Mutational analysis of a nanobody designed against a DUF3168 protein

The target was a DUF3168 domain-containing protein from Actinomycetes: MTDARESADHVSVHLTDCGHQDAGAVFGVLEAVFPEAGPPRSETSPGAPGAGPMIWCMTVDTRTRLGEGAAQPGRASLSGTVTADLFGAADPVRQVKEELERAFAAELRGHVSGEHEMELRLRLATRTGS

The starting nanobody, numbered sequentially along its chain, was: QVQLVESGGGLVQSGDSLRLSCTASGRIGNFFYIGWYRQAPGKRRELVADITRGGIIDYADSVKGRFTISRDNTKDTVYLQMNSLKPEDTAVYYCNALDRSTLELYWGKGTQVTVSS

This is the structural model for those sequences.
Amino acid sequence: MTDARESADHVSVHLTDCGHQDAGAVFGVLEAVFPEAGPPRSETSPGAPGAGPMIWCMTVDTRTRLGEGAAQPGRASLSGTVTADLFGAADPVRQVKEELERAFAAELRGHVSGEHEMELRLRLATRTGS
Amino acid sequence: QVQLVESGGGLVQSGDSLRLSCTASGRIGNFFYIGWYRQAPGKRRELVADITRGGIIDYADSVKGRFTISRDNTKDTVYLQMNSLKPEDTAVYYCNALDRSTLELYWGKGTQVTVSS
């Protein structure tokens, strides 16, 4: 029961199709809003020297959410695009999605709702002026 | 430990089709996603297509409309149907998967696809 409650407030965030600096920018936004986020991790193939990490991961704990979406739109610049996959319960996933949409231009690429887990795939880019 | 085994590569002509298979030694439902990357000589490994546990599919822009990813959970196998092949599709194609419980990223050994003009 304890583990299920902790999982219910956690979102597994995976960033792909991006470089190290852009992954850092996305995670920086999330760490600023969700102070109990776990440290970022990166996953690489051992046999791919010079390629760098292929997937960056962070677990976000949504029980504490700071400010009114504190990230400034102009501070959240990306050099390219980032694919972000969110895995978790619907309300925590919605909260993470909202903060990413405040900081970045976000295109919904896919969505699956299950009884206990939602999947959401976003394509993130630098916001442009209106 | 999970093993991923690719098959189906080969030498073909521009415009031909190939179907790649990737079979996992464990249940593919245990991954966050499973998919295909490719690496041409002198280039970085790039995503071609993936499919998440829940069925969200994505494709690289360069292959949209020509390639189709699918899976068969009963055989623990993911397929990449490659139609209208072009010389720029020449690469080693790798299957990969991210384990849900360990967060370990597994790669197959790769299968060569060569498209001649």

All structures were computed, and each mutation's effect was inferred from the predicted interface rather than measured.

Design 1 changed threonine 52 to asparagine in the nanobody's CDR2 and greatly underperformed the starting sequence, the initial reference, in silico. Thr52 had donated a hydrogen bond to target Glu119. Asparagine is also a donor, but its longer reach may not have suited the site, and no reliable complex was modelled.

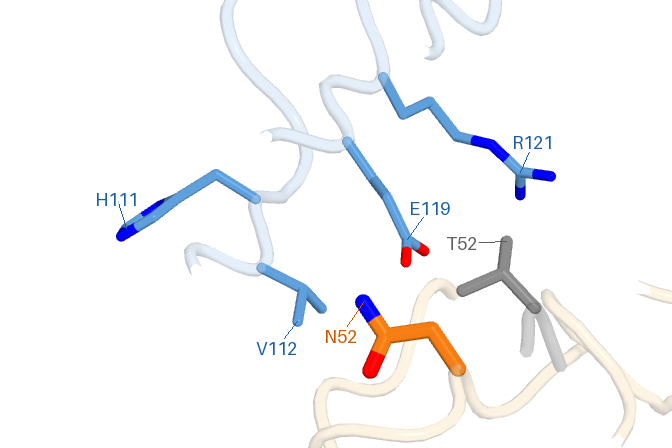
Threonine 52 (gray) to asparagine (orange), with target residues including Glu119 and Arg121 in blue. Here and below, any dashes link polar atoms that lie close in one sampled model; the text goes by what most predictions agree on, which may be fewer bonds.

Design 2, glutamate 104 to arginine in CDR3, was predicted to boost binding and became the reference. Glu104 had lacked a stable partner, whereas Arg104 lay near the like-charged target Arg41, which does not explain the gain. Elsewhere, nanobody Thr52 came to rest against target Phe87.

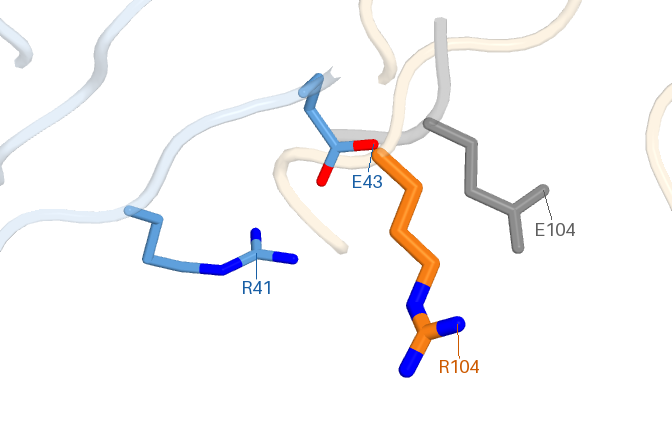
Glutamate 104 to arginine, with target Arg41 and Glu43.

Design 3 combined tyrosine 33 to leucine in CDR1 with threonine 52 to asparagine and isoleucine 56 to valine in CDR2. Predicted binding fell sharply, and the nanobody could not be placed with confidence. Tyr33 had contacted target Ile55, and Ile56 a patch around target Val112. Asn52, already unfavorable alone, may have sufficed to cause the decline.

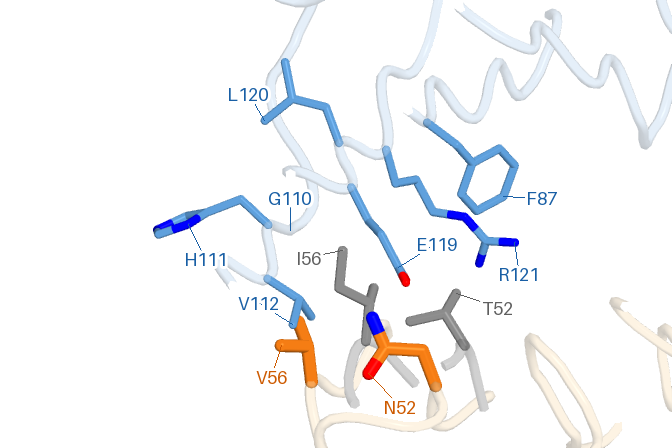
Isoleucine 56 to valine and threonine 52 to asparagine, with target Phe87, Val112 and Glu119.

Design 4 changed isoleucine 56 to leucine and outperformed the reference in silico, so Leu56 was kept alongside Arg104. It still covered target Gly110, His111, Val112 and Arg121, though no longer Glu119. Leucine branches farther from the backbone and perhaps fitted these strands better, but no new contact accounted for the improvement.

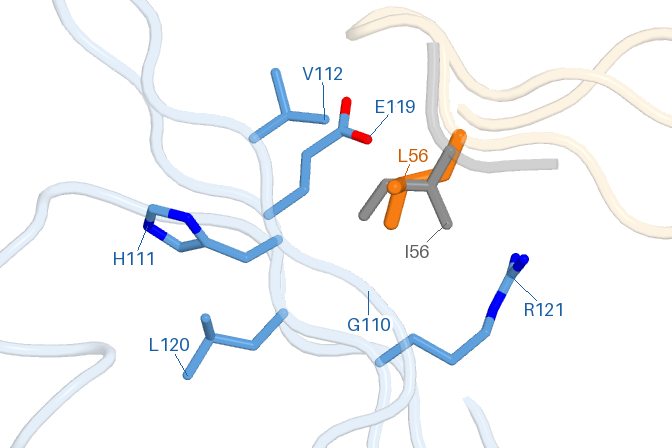
Isoleucine 56 to leucine, with target Gly110, His111, Val112 and Arg121.

Design 5 carried arginine 53 to glutamate in CDR2, with leucine 98 to isoleucine and leucine 105 to asparagine in CDR3. Together they were predicted to diminish binding severely. Nanobody Arg53 and Arg100 had both formed salt bridges with target Glu117, and both bridges disappeared, plausibly because an acid now replaced a base nearby. Ile98 settled against target Ile55, but Asn105 only grazed Glu43 and Ile55, the former partners of Leu105. The three effects could not be separated.

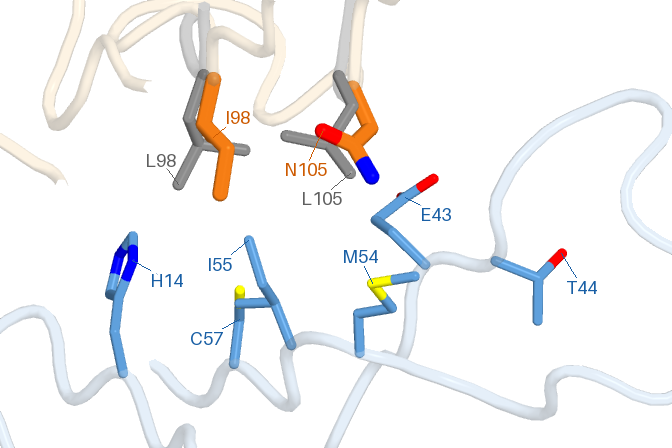
Leucine 105 to asparagine and leucine 98 to isoleucine, with target Glu43 and Ile55.

Design 6, threonine 52 to leucine, underperformed by a wide margin in silico. Leu52 touched target Asp85, Phe87 and Glu119 but could not supply threonine's hydrogen bond. The nanobody shifted, and its Tyr33 left target His14 and Phe87, suggesting that the extra bulk was poorly accommodated.

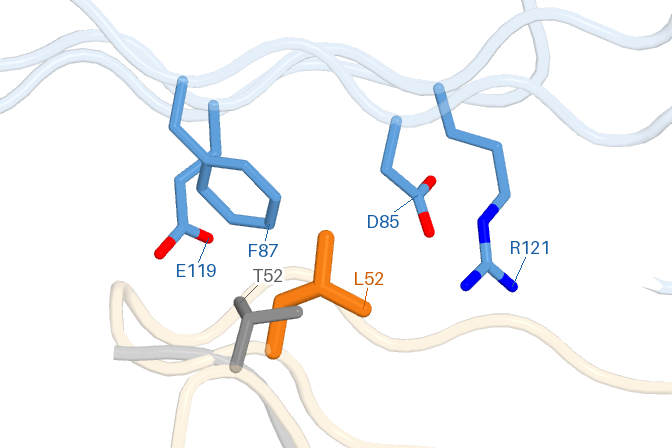
Threonine 52 to leucine, with target Asp85, Phe87 and Glu119.

In design 7, leucine 105 to proline greatly diminished predicted binding. Leu105 had rested on target Glu43 and Ile55, and the variant yielded no dependable binding mode. Proline restricts the backbone and lacks an amide hydrogen, so it may have distorted CDR3.

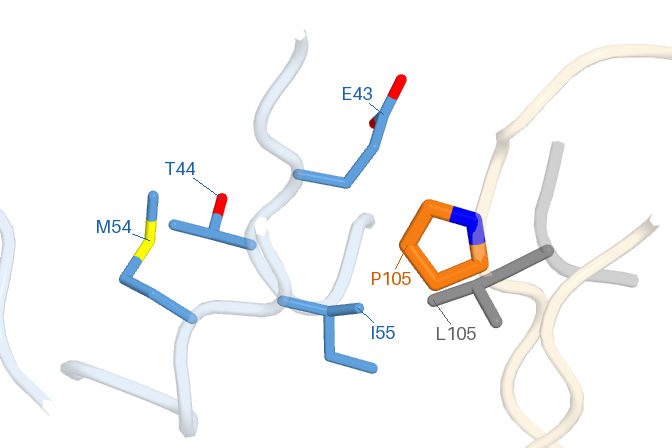
Leucine 105 to proline, with target Glu43, Met54 and Ile55.

Design 8 introduced phenylalanine 32 to threonine in CDR1, arginine 53 to tyrosine and arginine 104 to tryptophan. It underperformed the reference in silico. The Phe32 ring had spanned target Ser12, His14 and Phe87, whereas the smaller Thr32 reached only His14, and neutral Tyr53 gave up the salt bridge to Glu117. Trp104 met target Thr44, apparently without offsetting these losses.

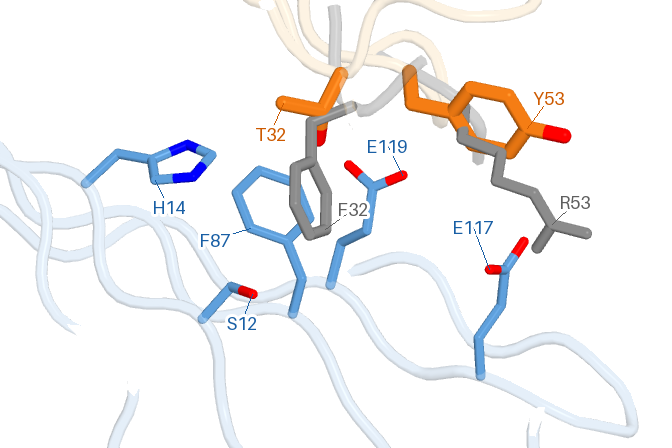
Phenylalanine 32 to threonine and arginine 53 to tyrosine, with target His14, Phe87 and Glu117.

Design 9, aspartate 58 to tryptophan in CDR2, was predicted to diminish binding greatly. The mutation removed a negative charge near target Asp17, but the large ring only brushed Asp17 and Arg121. Contacts were gained elsewhere, so the modelled interface offered no clear explanation.

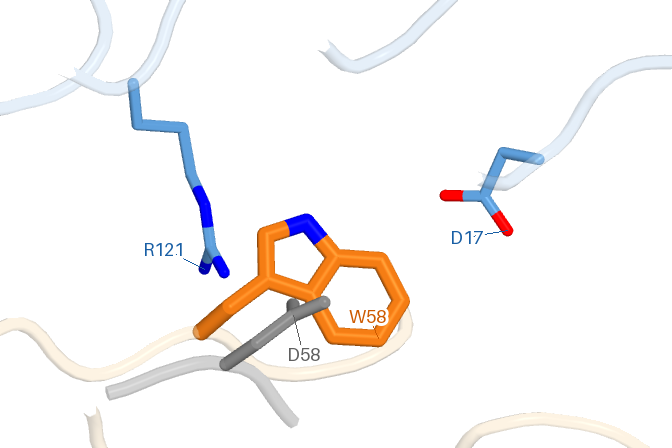
Aspartate 58 to tryptophan, with target Asp17 and Arg121.

With threonine 52 to valine, design 10 heavily underperformed in silico and gave no credible complex. Valine is nearly the same shape as threonine, with a methyl in place of the hydroxyl. This pointed to the hydrogen bond with target Glu119, beyond size alone, as the likely requirement.

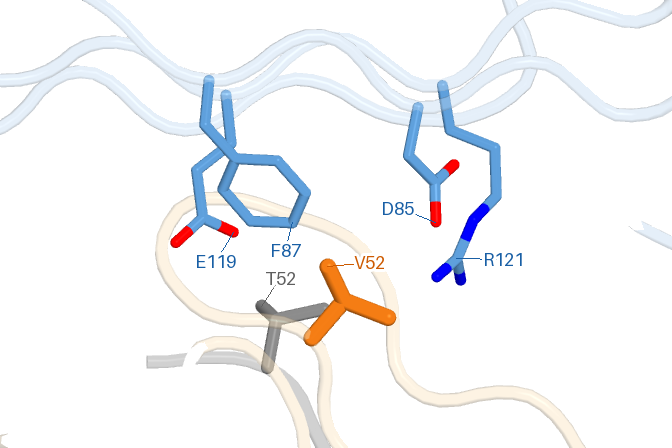
Threonine 52 to valine, overlaid on the reference pose, with target Phe87 and Glu119.

In design 11, leucine 56 to valine caused a steep drop in predicted binding, and the nanobody's placement became uncertain. One carbon shorter than leucine or isoleucine, valine probably could not cover the surface formed by target Gly110, His111, Val112 and Arg121.

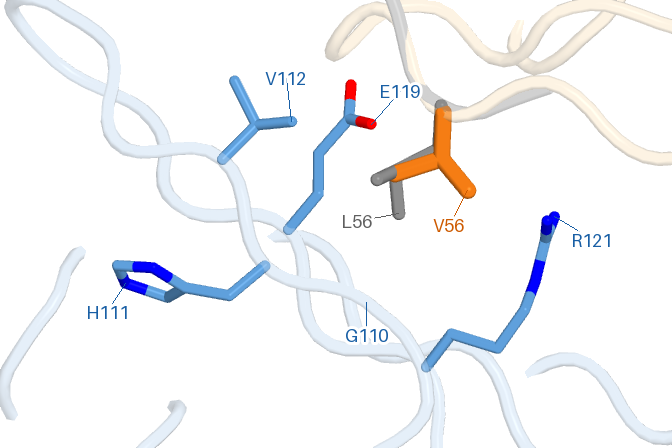
Leucine 56 to valine, overlaid on the reference pose, with target His111, Val112 and Arg121.

Design 12 combined glycine 55 to lysine in CDR2, leucine 56 to aspartate and leucine 105 to asparagine, and underperformed in silico. Gly55 had skimmed target Glu119, and Lys55 found no lasting partner. Charged Asp56 scarcely reached the patch that leucine had covered, while Asn105 retained only target Ile55. The nanobody adopted a different pose, which may explain why the loss was milder than with Val56 alone.

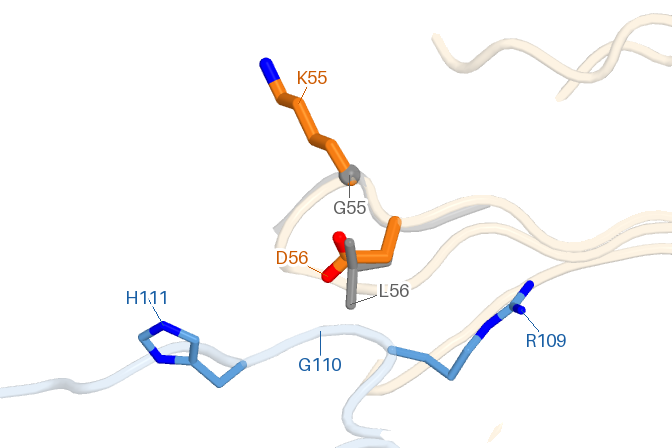
Leucine 56 to aspartate and glycine 55 to lysine, with the reference overlaid on the new pose beside target Arg109, Gly110 and His111.

Design 13 combined glycine 54 to leucine and isoleucine 57 to leucine in CDR2 with aspartate 99 to leucine in CDR3. It outperformed the reference in silico and replaced it. Leu54 preserved glycine's backbone hydrogen bond to target Glu119 and added a side chain that lay across Val112, Ser113, Glu117, Met118 and Glu119. Leu57 formed a backbone hydrogen bond to target Arg121, which Ile57 had hardly touched, while position 99 had no steady contact before or after. The surface buried by Leu54 was a plausible source of the gain, although no mutation was tested alone.

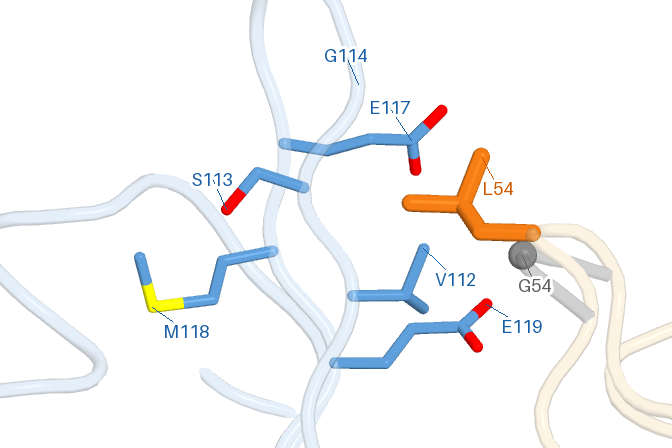
Glycine 54 to leucine, with target Val112, Ser113, Met118 and Glu119.

Design 14, arginine 53 to tyrosine alone, was predicted to diminish binding. Tyr53 leaned on target Phe87 and made a backbone hydrogen bond to Glu119, but the salt bridge to Glu117 was lost. As in designs 5 and 8, the result was consistent with a preference for positive charge here.

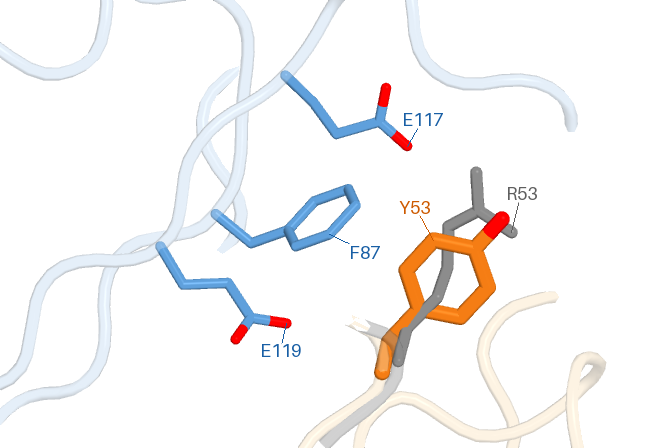
Arginine 53 to tyrosine, with target Phe87, Glu117 and Glu119.

In design 15, leucine 105 to phenylalanine left predicted binding essentially unchanged and was not retained. Phe105 kept leucine's contacts with target Glu43 and Met54, adding Ile55 and a backbone hydrogen bond to Glu43. The site appeared to accept either hydrophobic residue.

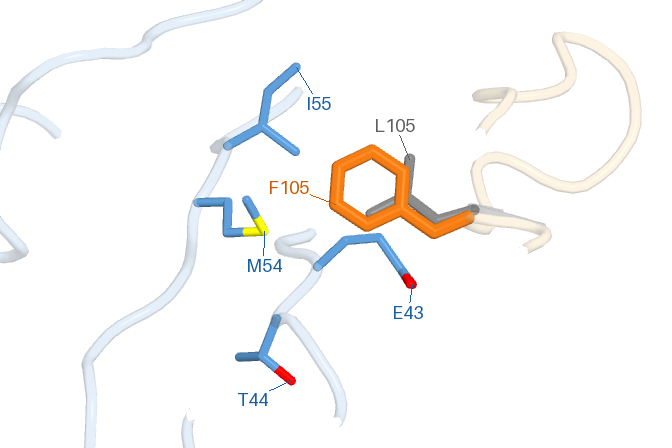
Leucine 105 to phenylalanine, with target Glu43, Met54 and Ile55.

The best overall was design 13, which carried Leu54, Leu56, Leu57, Leu99 and Arg104, had a confidently predicted interface and far outperformed the starting nanobody in silico: QVQLVESGGGLVQSGDSLRLSCTASGRIGNFFYIGWYRQAPGKRRELVADITRLGLLDYADSVKGRFTISRDNTKDTVYLQMNSLKPEDTAVYYCNALLRSTLRLYWGKGTQVTVSS

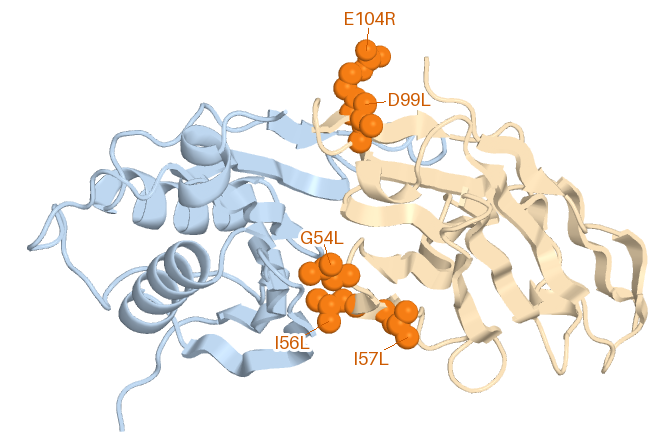
The final complex, with the target pale blue, the nanobody pale orange and mutated side chains as orange spheres.

The predictions favored a CDR2 fitted closely to the target strands between Gly110 and Arg121. This meant a small hydroxyl-bearing threonine at 52 for target Glu119, arginine at 53 for target Glu117, and leucine at 56, with leucines at 54, 57 and 99 favored as a set. In the best model, aromatic Phe32 and Tyr33 covered target His14 and Phe87, while a large hydrophobic residue at 105 joined framework Tyr37 and Trp107 around target Met54. Arginine was preferred to glutamate at 104 for unclear reasons. The predictions argued against replacing Thr52, shortening residue 56, removing the positive charge at 53, or introducing tryptophan at 58 or proline at 105.